A tryptophan sits midway along a β-strand of our target, the UPF0102 protein M998_1397 from Morganellaceae, and a 65-residue minibinder is modelled alongside it. Every structure and effect on binding here is a computed estimate, presumably reasonable but not measured.

Target sequence: MQAIKKSLKWLTGRYYENQVLAFLKQQGLTFVERNARNRRGEIDLIMRDKTGWIFVEVRFRKNCDYGDALLSVNWHKRKKLLAAAKYWLAQRHESFETSACRFDICAITGNQFEWIQNAFNDSDYT

Starting binder: MEEKGFLIIMERGDGKWRVTVYERRYNEEQNYYLYVGKYSAASESPREVLEEIAREMEEDYEASQ

This is the structural model for those sequences.
Amino acid sequence: MQAIKKSLKWLTGRYYENQVLAFLKQQGLTFVERNARNRRGEIDLIMRDKTGWIFVEVRFRKNCDYGDALLSVNWHKRKKLLAAAKYWLAQRHESFETSACRFDICAITGNQFEWIQNAFNDSDYT
Amino acid sequence: MEEKGFLIIMERGDGKWRVTVYERRYNEEQNYYLYVGKYSAASESPREVLEEIAREMEEDYEASQ
Repeated sequence: MQAIKKSLKWLTGRYYENQVLAFLKQQGLTFVERNARNRRGEIDLIMRDKTGWIFVEVRFRKNCDYGDALLSVNWHKRKKLLAAAKYWLAQRHESFETSACRFDICAITGNQFEWIQNAFNDSDYT
Repeated sequence: MEEKGFLIIMERGDGKWRVTVYERRYNEEQNYYLYVGKYSAASESPREVLEEIAREMEEDYEASQ
């Protein structure tokens, strides 16, 4: 039962990530990488536009008030995302100092998309 | 012209108070809510963090006059 439940949870997460990816492409962002894992953490989606790298956290909420996506990505998660992104950039000989980047949260609440651009930055946590 | 709303999130973690202010808009053409982070600050003192946010917002308002 737990193995089946774990597999279904993974497939559910993948499905909503696909919906977010399609939405962001429709907004003009270019796909770079998904599920980027490193020793500092995991980044759900990495997108790019003319302004730079966009690191995206994907959330799914079945029945929540608008704005709850921000609260669901707590400060611990944000610190891990910043660390993971810093490591990802360093592997490309880049840094928060040398490369334009931002962190977004994109959530699906019921049938509604919420796109939180520039949701947090490194100066708040480093 | 869009009307502007603001969402303020204040939270505590790692011994600090953190405040982030988001500008909120609804995109009618594509049917989604857009939040854009505009101001943020962190401090061990909740008074100091709120005062810094207020200062940042006042500076932007004055610069837009």

That tryptophan is Trp115. The binder's third strand pairs with the target's strand from Gln112 to Gln117, while other binder residues reach a target helix carrying Trp75, Arg78 and Lys79. Each design is compared with the incumbent, the best binder so far.

## Design 1: N31H

The binder's Asn31 hydrogen-bonds through its backbone to the target's Gln112. Tighter or looser binding after N31H?

Prediction: neither, really. Histidine only grazes Gln112, so the original bond probably contributes little. Asn31 stays.

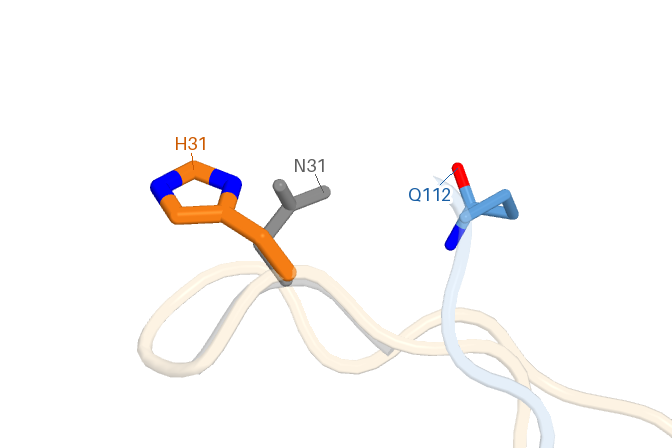
N31H beside Gln112, with the old side chain in gray, the new one in orange and the target in blue. These views use one predicted model apiece and draw its polar contacts as dashes; the text follows the consensus of the predictions, so the two can differ.

## Design 2: Q30F

Gln30, in a binder loop, hydrogen-bonds to the target's Gln27. Would Q30F likely compromise the binder's hold?

Prediction: unlikely; the hold probably stays the same. Phenylalanine lies against the target's Gln26 and Gln27, and the binder's Leu7 meets the target's Leu70. Packing seems a fair trade for the hydrogen bond, and Gln30 remains.

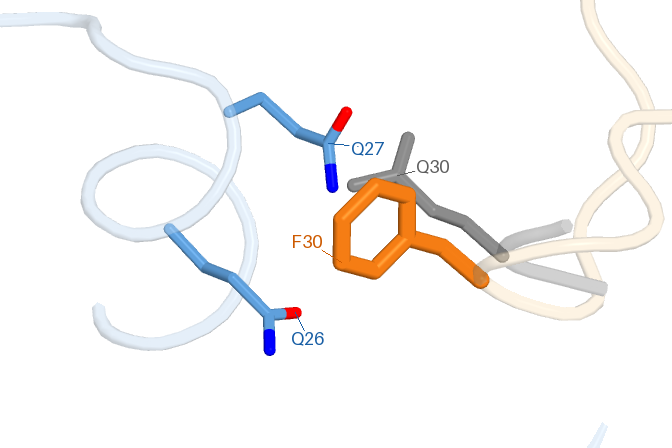
Q30F with the target's Gln26 and Gln27.

## Design 3: L34R

Leu34, on the binder's third strand, rests against the target's Trp115 and Gln117. True or false: L34R would outperform the incumbent.

Prediction: false, it would underperform. No reliable pose emerges, so any explanation is tentative, but a long, charged side chain may cover the tryptophan less well than compact, hydrophobic leucine.

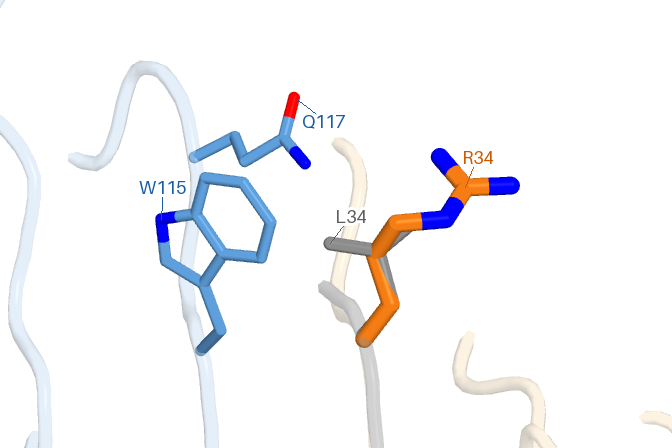
L34R with the target's Trp115 and Gln117.

## Design 4: L34E

The same leucine, against Trp115 and Gln117, now becomes glutamate. Is this binder improved by L34E?

Prediction: it appears not; binding worsens greatly. Again the placement is uncertain. With both charges faring poorly, the position plausibly needs leucine's nonpolar surface, and we keep it.

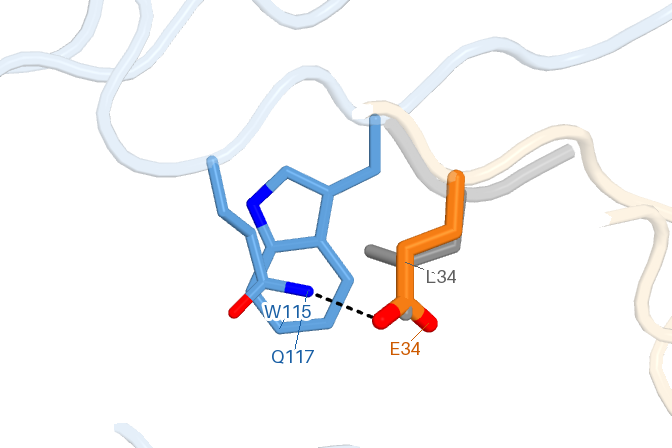
L34E with the target's Trp115 and Gln117.

## Design 5: R12Q

The binder's loop residue Arg12 has no lasting contact with the target. Tighter or looser after R12Q?

Prediction: neither. Glutamine makes no lasting contact either, so the charge here seems dispensable. The incumbent stands.

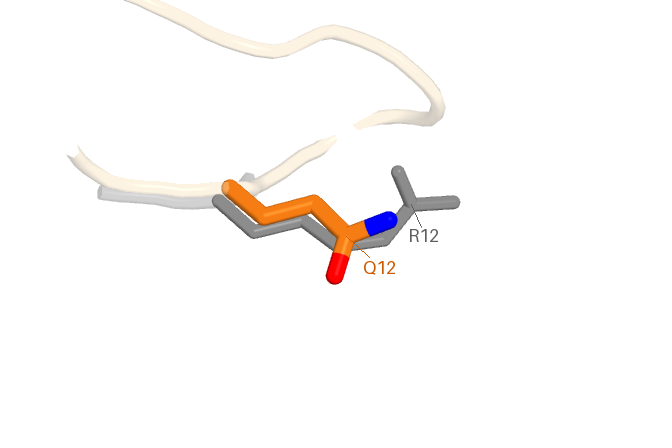
R12Q, with no target residue near enough to draw.

## Design 6: D14E and Y33I

The binder's loop residue Asp14 touches the target's Trp75 and forms a salt bridge with Lys79. Its Tyr33 leans on the target's Gln112 and pairs, backbone to backbone, with Phe113 and Trp115. Would D14E with Y33I likely compromise the hold?

Prediction: unlikely; the hold would probably tighten. Glu14 preserves aspartate's contacts, while Ile33 keeps tyrosine's and adds packing on the target's Glu114. Meanwhile the binder's Tyr32 leaves Trp115, and its Tyr35 loses a hydrogen bond to Glu114. Isoleucine's β-branched shape suits a strand, but this design cannot separate the two changes. Both enter the new incumbent.

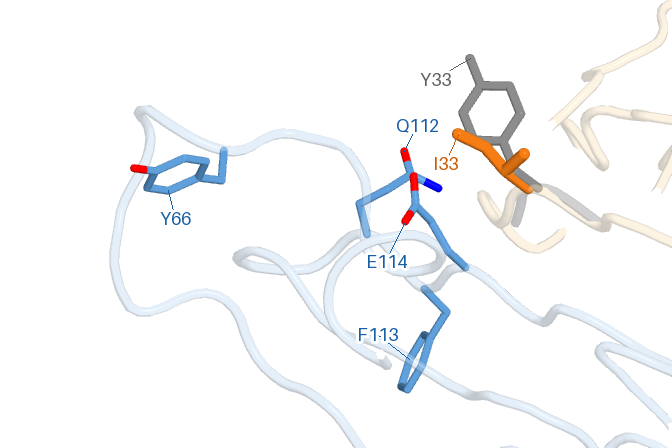
Y33I with the target's Tyr66, Gln112, Phe113 and Glu114.

## Design 7: E58Q

Glu58 lies on the binder's helix and makes no steady target contact. True or false: E58Q would outperform the incumbent.

Prediction: false, the two would tie. Glutamine also stays clear of the target, and although the binder's Tyr32 returns to Trp115, no benefit shows. Glu58 stays.

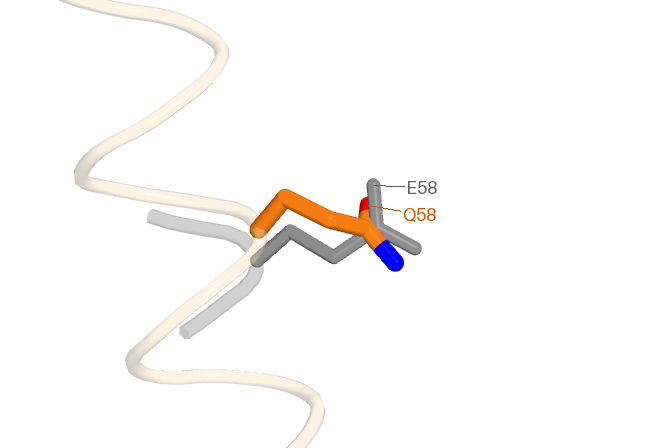
E58Q, with no target residue within drawing range.

## Design 8: K38R

Lys38 belongs to the binder's third strand but has no regular partner on the target. Is this binder improved by K38R?

Prediction: it appears not; nothing much changes. Arginine keeps the charge and likewise finds no partner, so lysine remains.

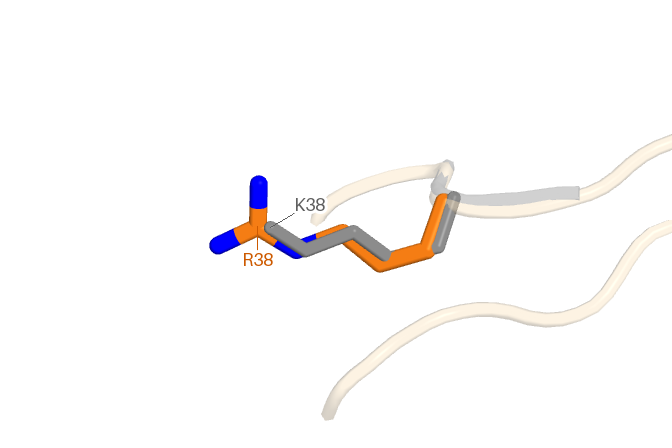
K38R, with no target residue close enough to show.

## Design 9: E14D and R18K

The binder's Glu14 contacts the target's Trp75 and Lys79, and Arg18, on its second strand, lies against the target's Trp75 and Tyr125. Tighter or looser after E14D with R18K?

Prediction: neither, really. Asp14 keeps both contacts and adds a hydrogen bond to Trp75. Lys18 touches Trp75, hydrogen-bonds to Tyr125 and forms a salt bridge with the target's Asp124, but it also approaches the target's positive Arg78. Gains and repulsion may cancel. The tie hints that Ile33 mattered more in design 6, though the lysine clouds that comparison. Neither change is kept.

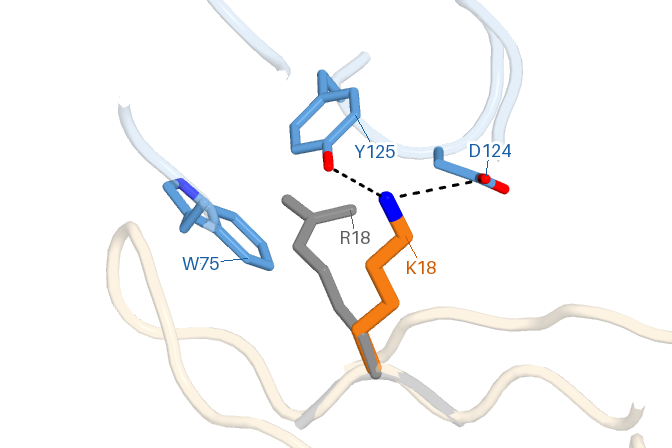
R18K with the target's Trp75, Asp124 and Tyr125.

## Design 10: Y35V

The binder's Tyr35 pairs its backbone with the target's Trp115 and Gln117 and sets its side chain against Ile116. Would Y35V likely compromise the hold?

Prediction: unlikely; it probably stays the same. Valine preserves the pairing and touches both Glu114 and Ile116 of the target, while small contacts elsewhere come and go. The aromatic ring seems unnecessary, but the incumbent stands.

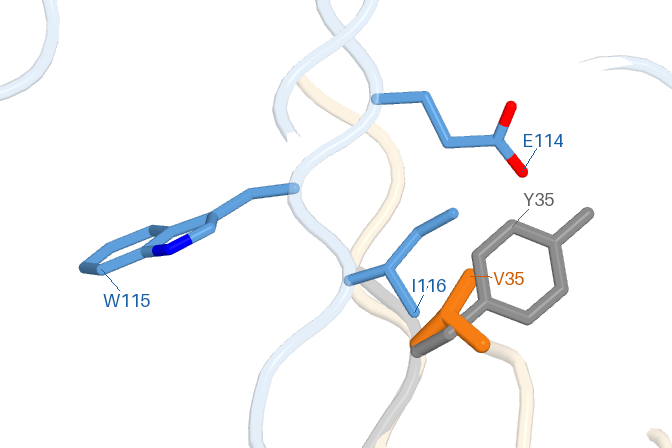
Y35V with the target's Glu114, Trp115 and Ile116.

## Design 11: G37P

The binder's Gly37 makes backbone hydrogen bonds with the target's Gln117 and Asn118. True or false: G37P would outperform the incumbent.

Prediction: false, it would underperform. Proline touches Asn118 but loses the hydrogen bonds, and the binder's Tyr22 no longer packs against the target's Ala119. Lacking a backbone NH, proline probably frays this end of the strand pairing. Glycine stays.

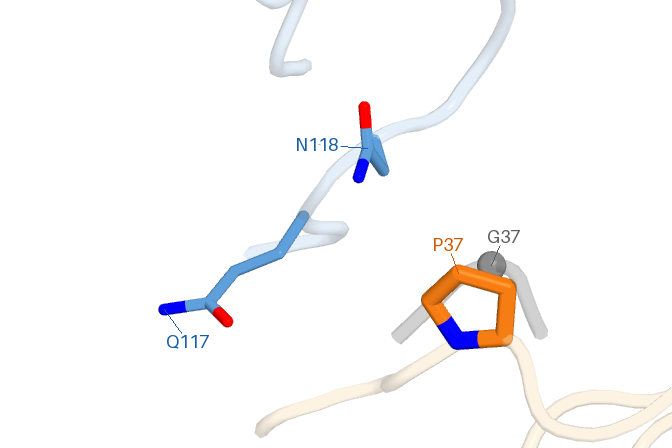
G37P with the target's Gln117 and Asn118.

## Design 12: G13V and L34W

The binder's loop residue Gly13 has no steady target contact, while its Leu34 covers the target's Trp115 and Gln117. Is this binder improved by G13V with L34W?

Prediction: it appears not; binding worsens sharply. The complex has no dependable pose. Tryptophan may be too bulky for leucine's place, or valine may strain the loop, and we cannot apportion the blame. Both are dropped.

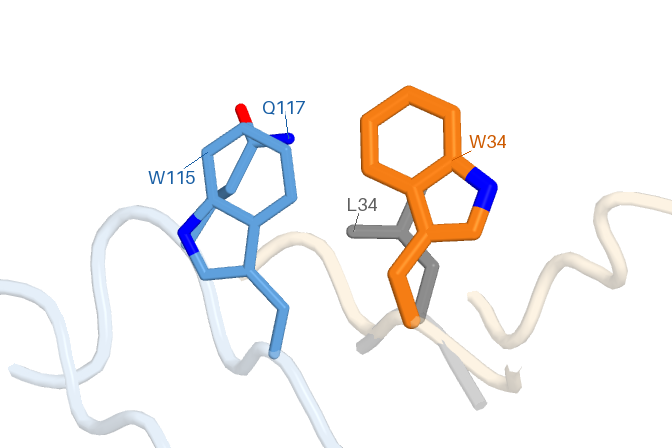
L34W with the target's Trp115 and Gln117.

## Design 13: Y35T

We return to the binder's Tyr35, paired with the target's Trp115 and Gln117 and resting on Ile116. Tighter or looser after Y35T?

Prediction: tighter. Threonine keeps the pairing, packs against the target's Glu114 and Ile116, and hydrogen-bonds to Glu114. The binder's Arg24 also gains a salt bridge to Glu114, and its Leu7 and Glu14 gain packing, while its Asn31 and Tyr32 let go of the target's Gln112 and Gln27, respectively.

Valine has nearly the same shape and only tied, so the hydroxyl is the likely difference. Tyrosine has one too, but in the incumbent it was not bonding to Glu114. Thr35 is carried forward.

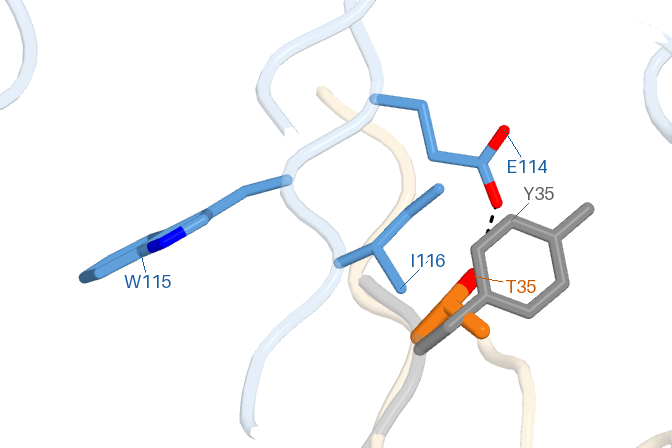
Y35T with the target's Glu114, Trp115 and Ile116.

## Design 14: A42K

Ala42, farther along the binder's third strand, just brushes the target's Asp124. Would A42K likely compromise the hold?

Prediction: unlikely; the hold is probably unchanged. Lysine lies against Asp124 and hydrogen-bonds to the backbone of the target's Ser123, while the binder's Glu14 loses its packing on Lys79. Contacts this near the target's chain end may be too mobile to help. Alanine remains.

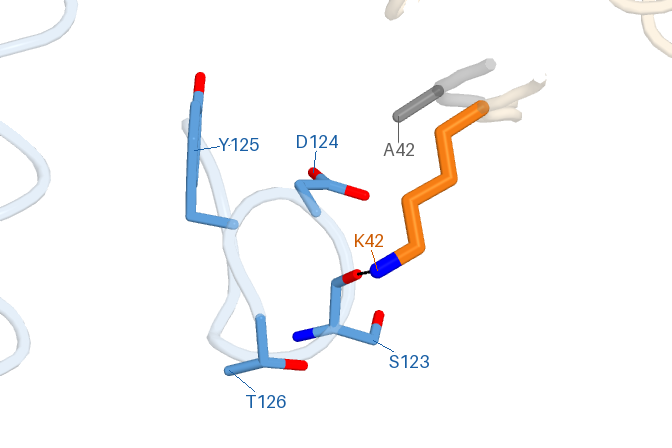
A42K with the target's Ser123, Asp124, Tyr125 and Thr126.

## Design 15: G13P

In this incumbent, the binder's Gly13 makes only glancing contact with the target's Trp75. True or false: G13P would outperform the incumbent.

Prediction: true, it would outperform it. Proline settles against Trp75, although the binder's Leu7 and Tyr32 lose their contacts with Leu70 and Trp115, respectively. Proline rings pack well on aromatic faces, and this one may also stiffen the loop. Unlike position 37, this site has no backbone bond with the target to sacrifice. Pro13 joins the incumbent.

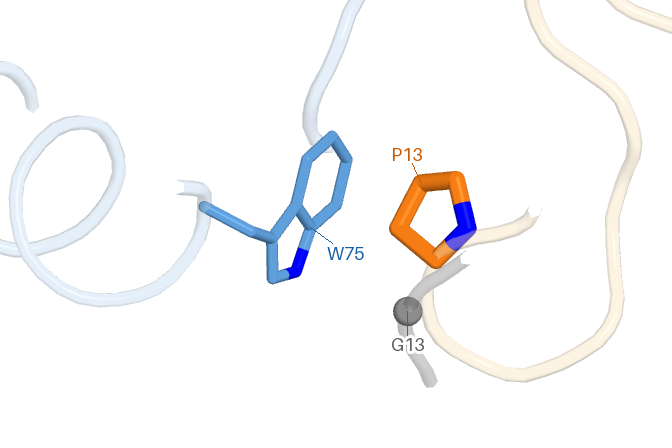
G13P with the target's Trp75.

## Design 16: R18E

The binder's Arg18 also lies against the target's Trp75. Is this binder improved by R18E?

Prediction: it appears not; binding becomes far weaker. Glutamate forms a salt bridge with the target's Arg78 but abandons Trp75. Despite some new contacts elsewhere, the binder also loses the Glu14 bridge to Lys79, the Thr35 bond to Glu114 and the Tyr22 packing on Ala119.

Arginine and lysine both reach the tryptophan, so a long, positive side chain seems to suit this spot, perhaps also by balancing the binder's Glu11 and Glu14. Arg18 stays.

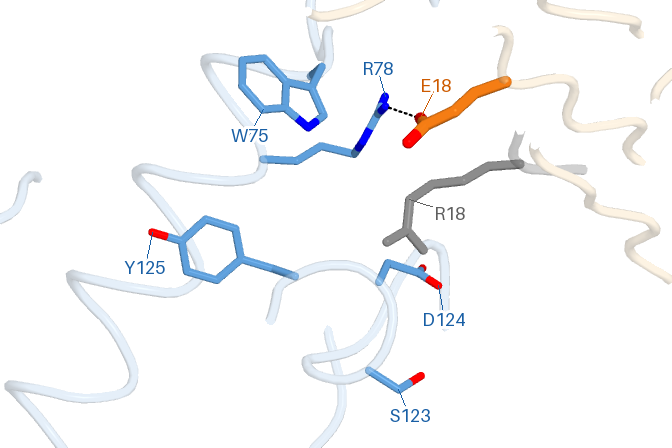
R18E with the target's Trp75, Arg78, Ser123, Asp124 and Tyr125.

## Design 17: Y22P

Tyr22, on the binder's second strand, nestles against the target's Leu70, Ile116 and Ala119 and hydrogen-bonds to the Ala119 backbone. Tighter or looser after Y22P?

Prediction: much looser. No trustworthy pose is found. Proline removes both ring and hydroxyl, and it may disrupt the binder's own sheet as well. The change is discarded.

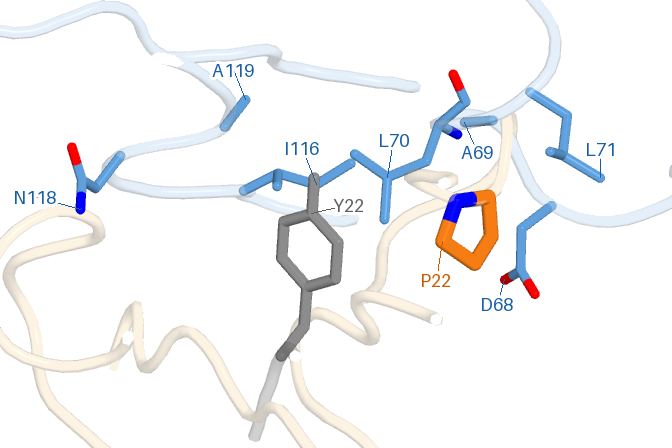
Y22P overlaid on the incumbent's pose, with target residues including Leu70, Ile116 and Ala119.

## Design 18: Y22S

The same tyrosine, among the target's Leu70, Ile116 and Ala119, now becomes serine. Would Y22S likely compromise the hold?

Prediction: yes, likely compromising it. Serine scarcely reaches Leu70, and the binder's Thr35 stops packing on Glu114. Serine leaves the backbone free to pair, so this loss points to the tyrosine side chain itself, and proline's larger penalty may reflect added backbone damage. Tyr22 is retained.

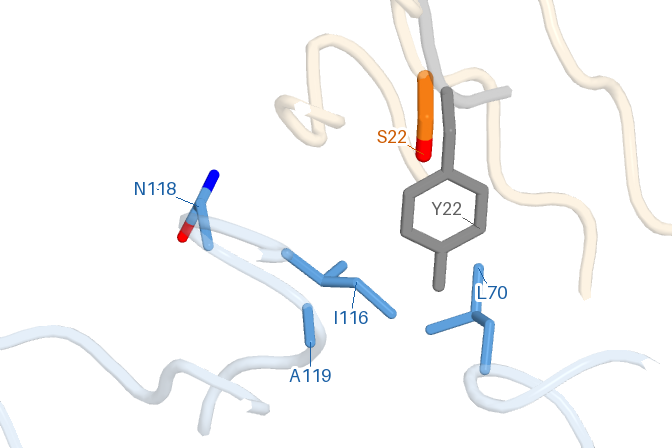
Y22S with the target's Leu70, Ile116, Asn118 and Ala119.

## Design 19: Y32F

Tyr32, on the binder's third strand, sits against the target's Phe23 and Phe113. True or false: Y32F would outperform the incumbent.

Prediction: false, the two would tie. Phenylalanine keeps both contacts and also touches the target's Trp115. The hydroxyl appears optional in this aromatic patch, and the incumbent stands.

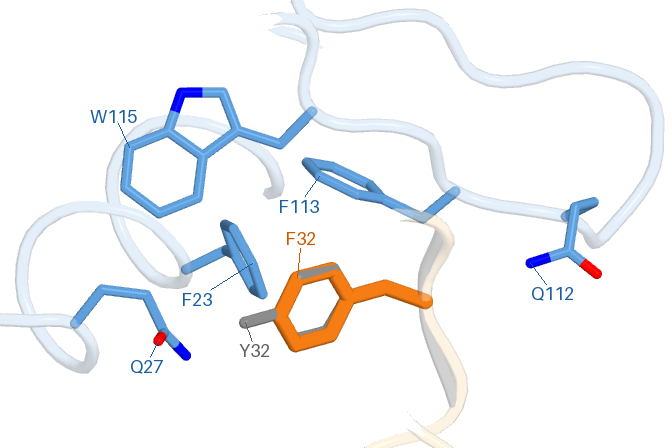
Y32F with the target's Phe23, Gln27, Gln112, Phe113 and Trp115.

## What the target wants

The best design overall is design 15, carrying G13P, D14E, Y33I and Y35T. It is predicted to bind far better than the starting binder, with a confidently modelled interface.

Final binder: MEEKGFLIIMERPEGKWRVTVYERRYNEEQNYILTVGKYSAASESPREVLEEIAREMEEDYEASQ

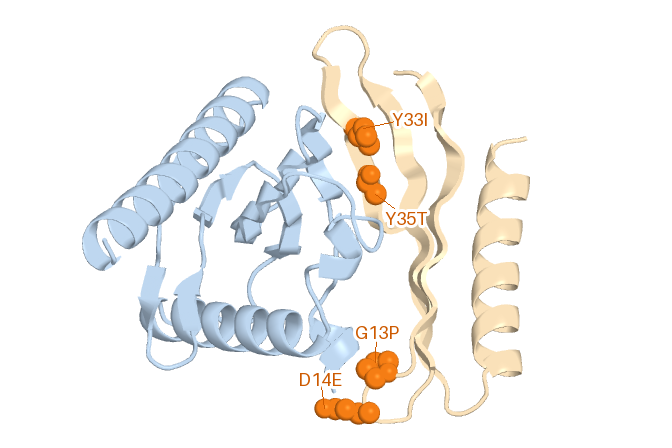
The final complex, with the target in pale blue, the binder in pale orange and the side chains that differ from the start as orange spheres.

The predictions favor unbroken backbone pairing between binder positions 33, 35 and 37 and the target's Phe113, Trp115 and Gln117. Along that strand they favor leucine at 34 against Trp115 and threonine at 35, whose hydroxyl meets Glu114 alongside a salt bridge from the binder's Arg24. Isoleucine suits 33, though it was never tested alone, and either tyrosine or phenylalanine serves at 32. Tyrosine is favored at 22, spanning the target's Leu70, Ile116 and Ala119.

Around the target's Trp75, they favor proline at 13 and a long, positive side chain at 18, while acidic residues at 11 and 14 pair with the target's Arg78 and Lys79. The changes tried at binder positions 12, 30, 31, 38, 42 and 58 make little predicted difference.

The predictions advise against charge at 34, and possibly bulk there too, against proline at 22 or 37, against a small side chain at 22, and against an acid at 18, even one that makes a new salt bridge.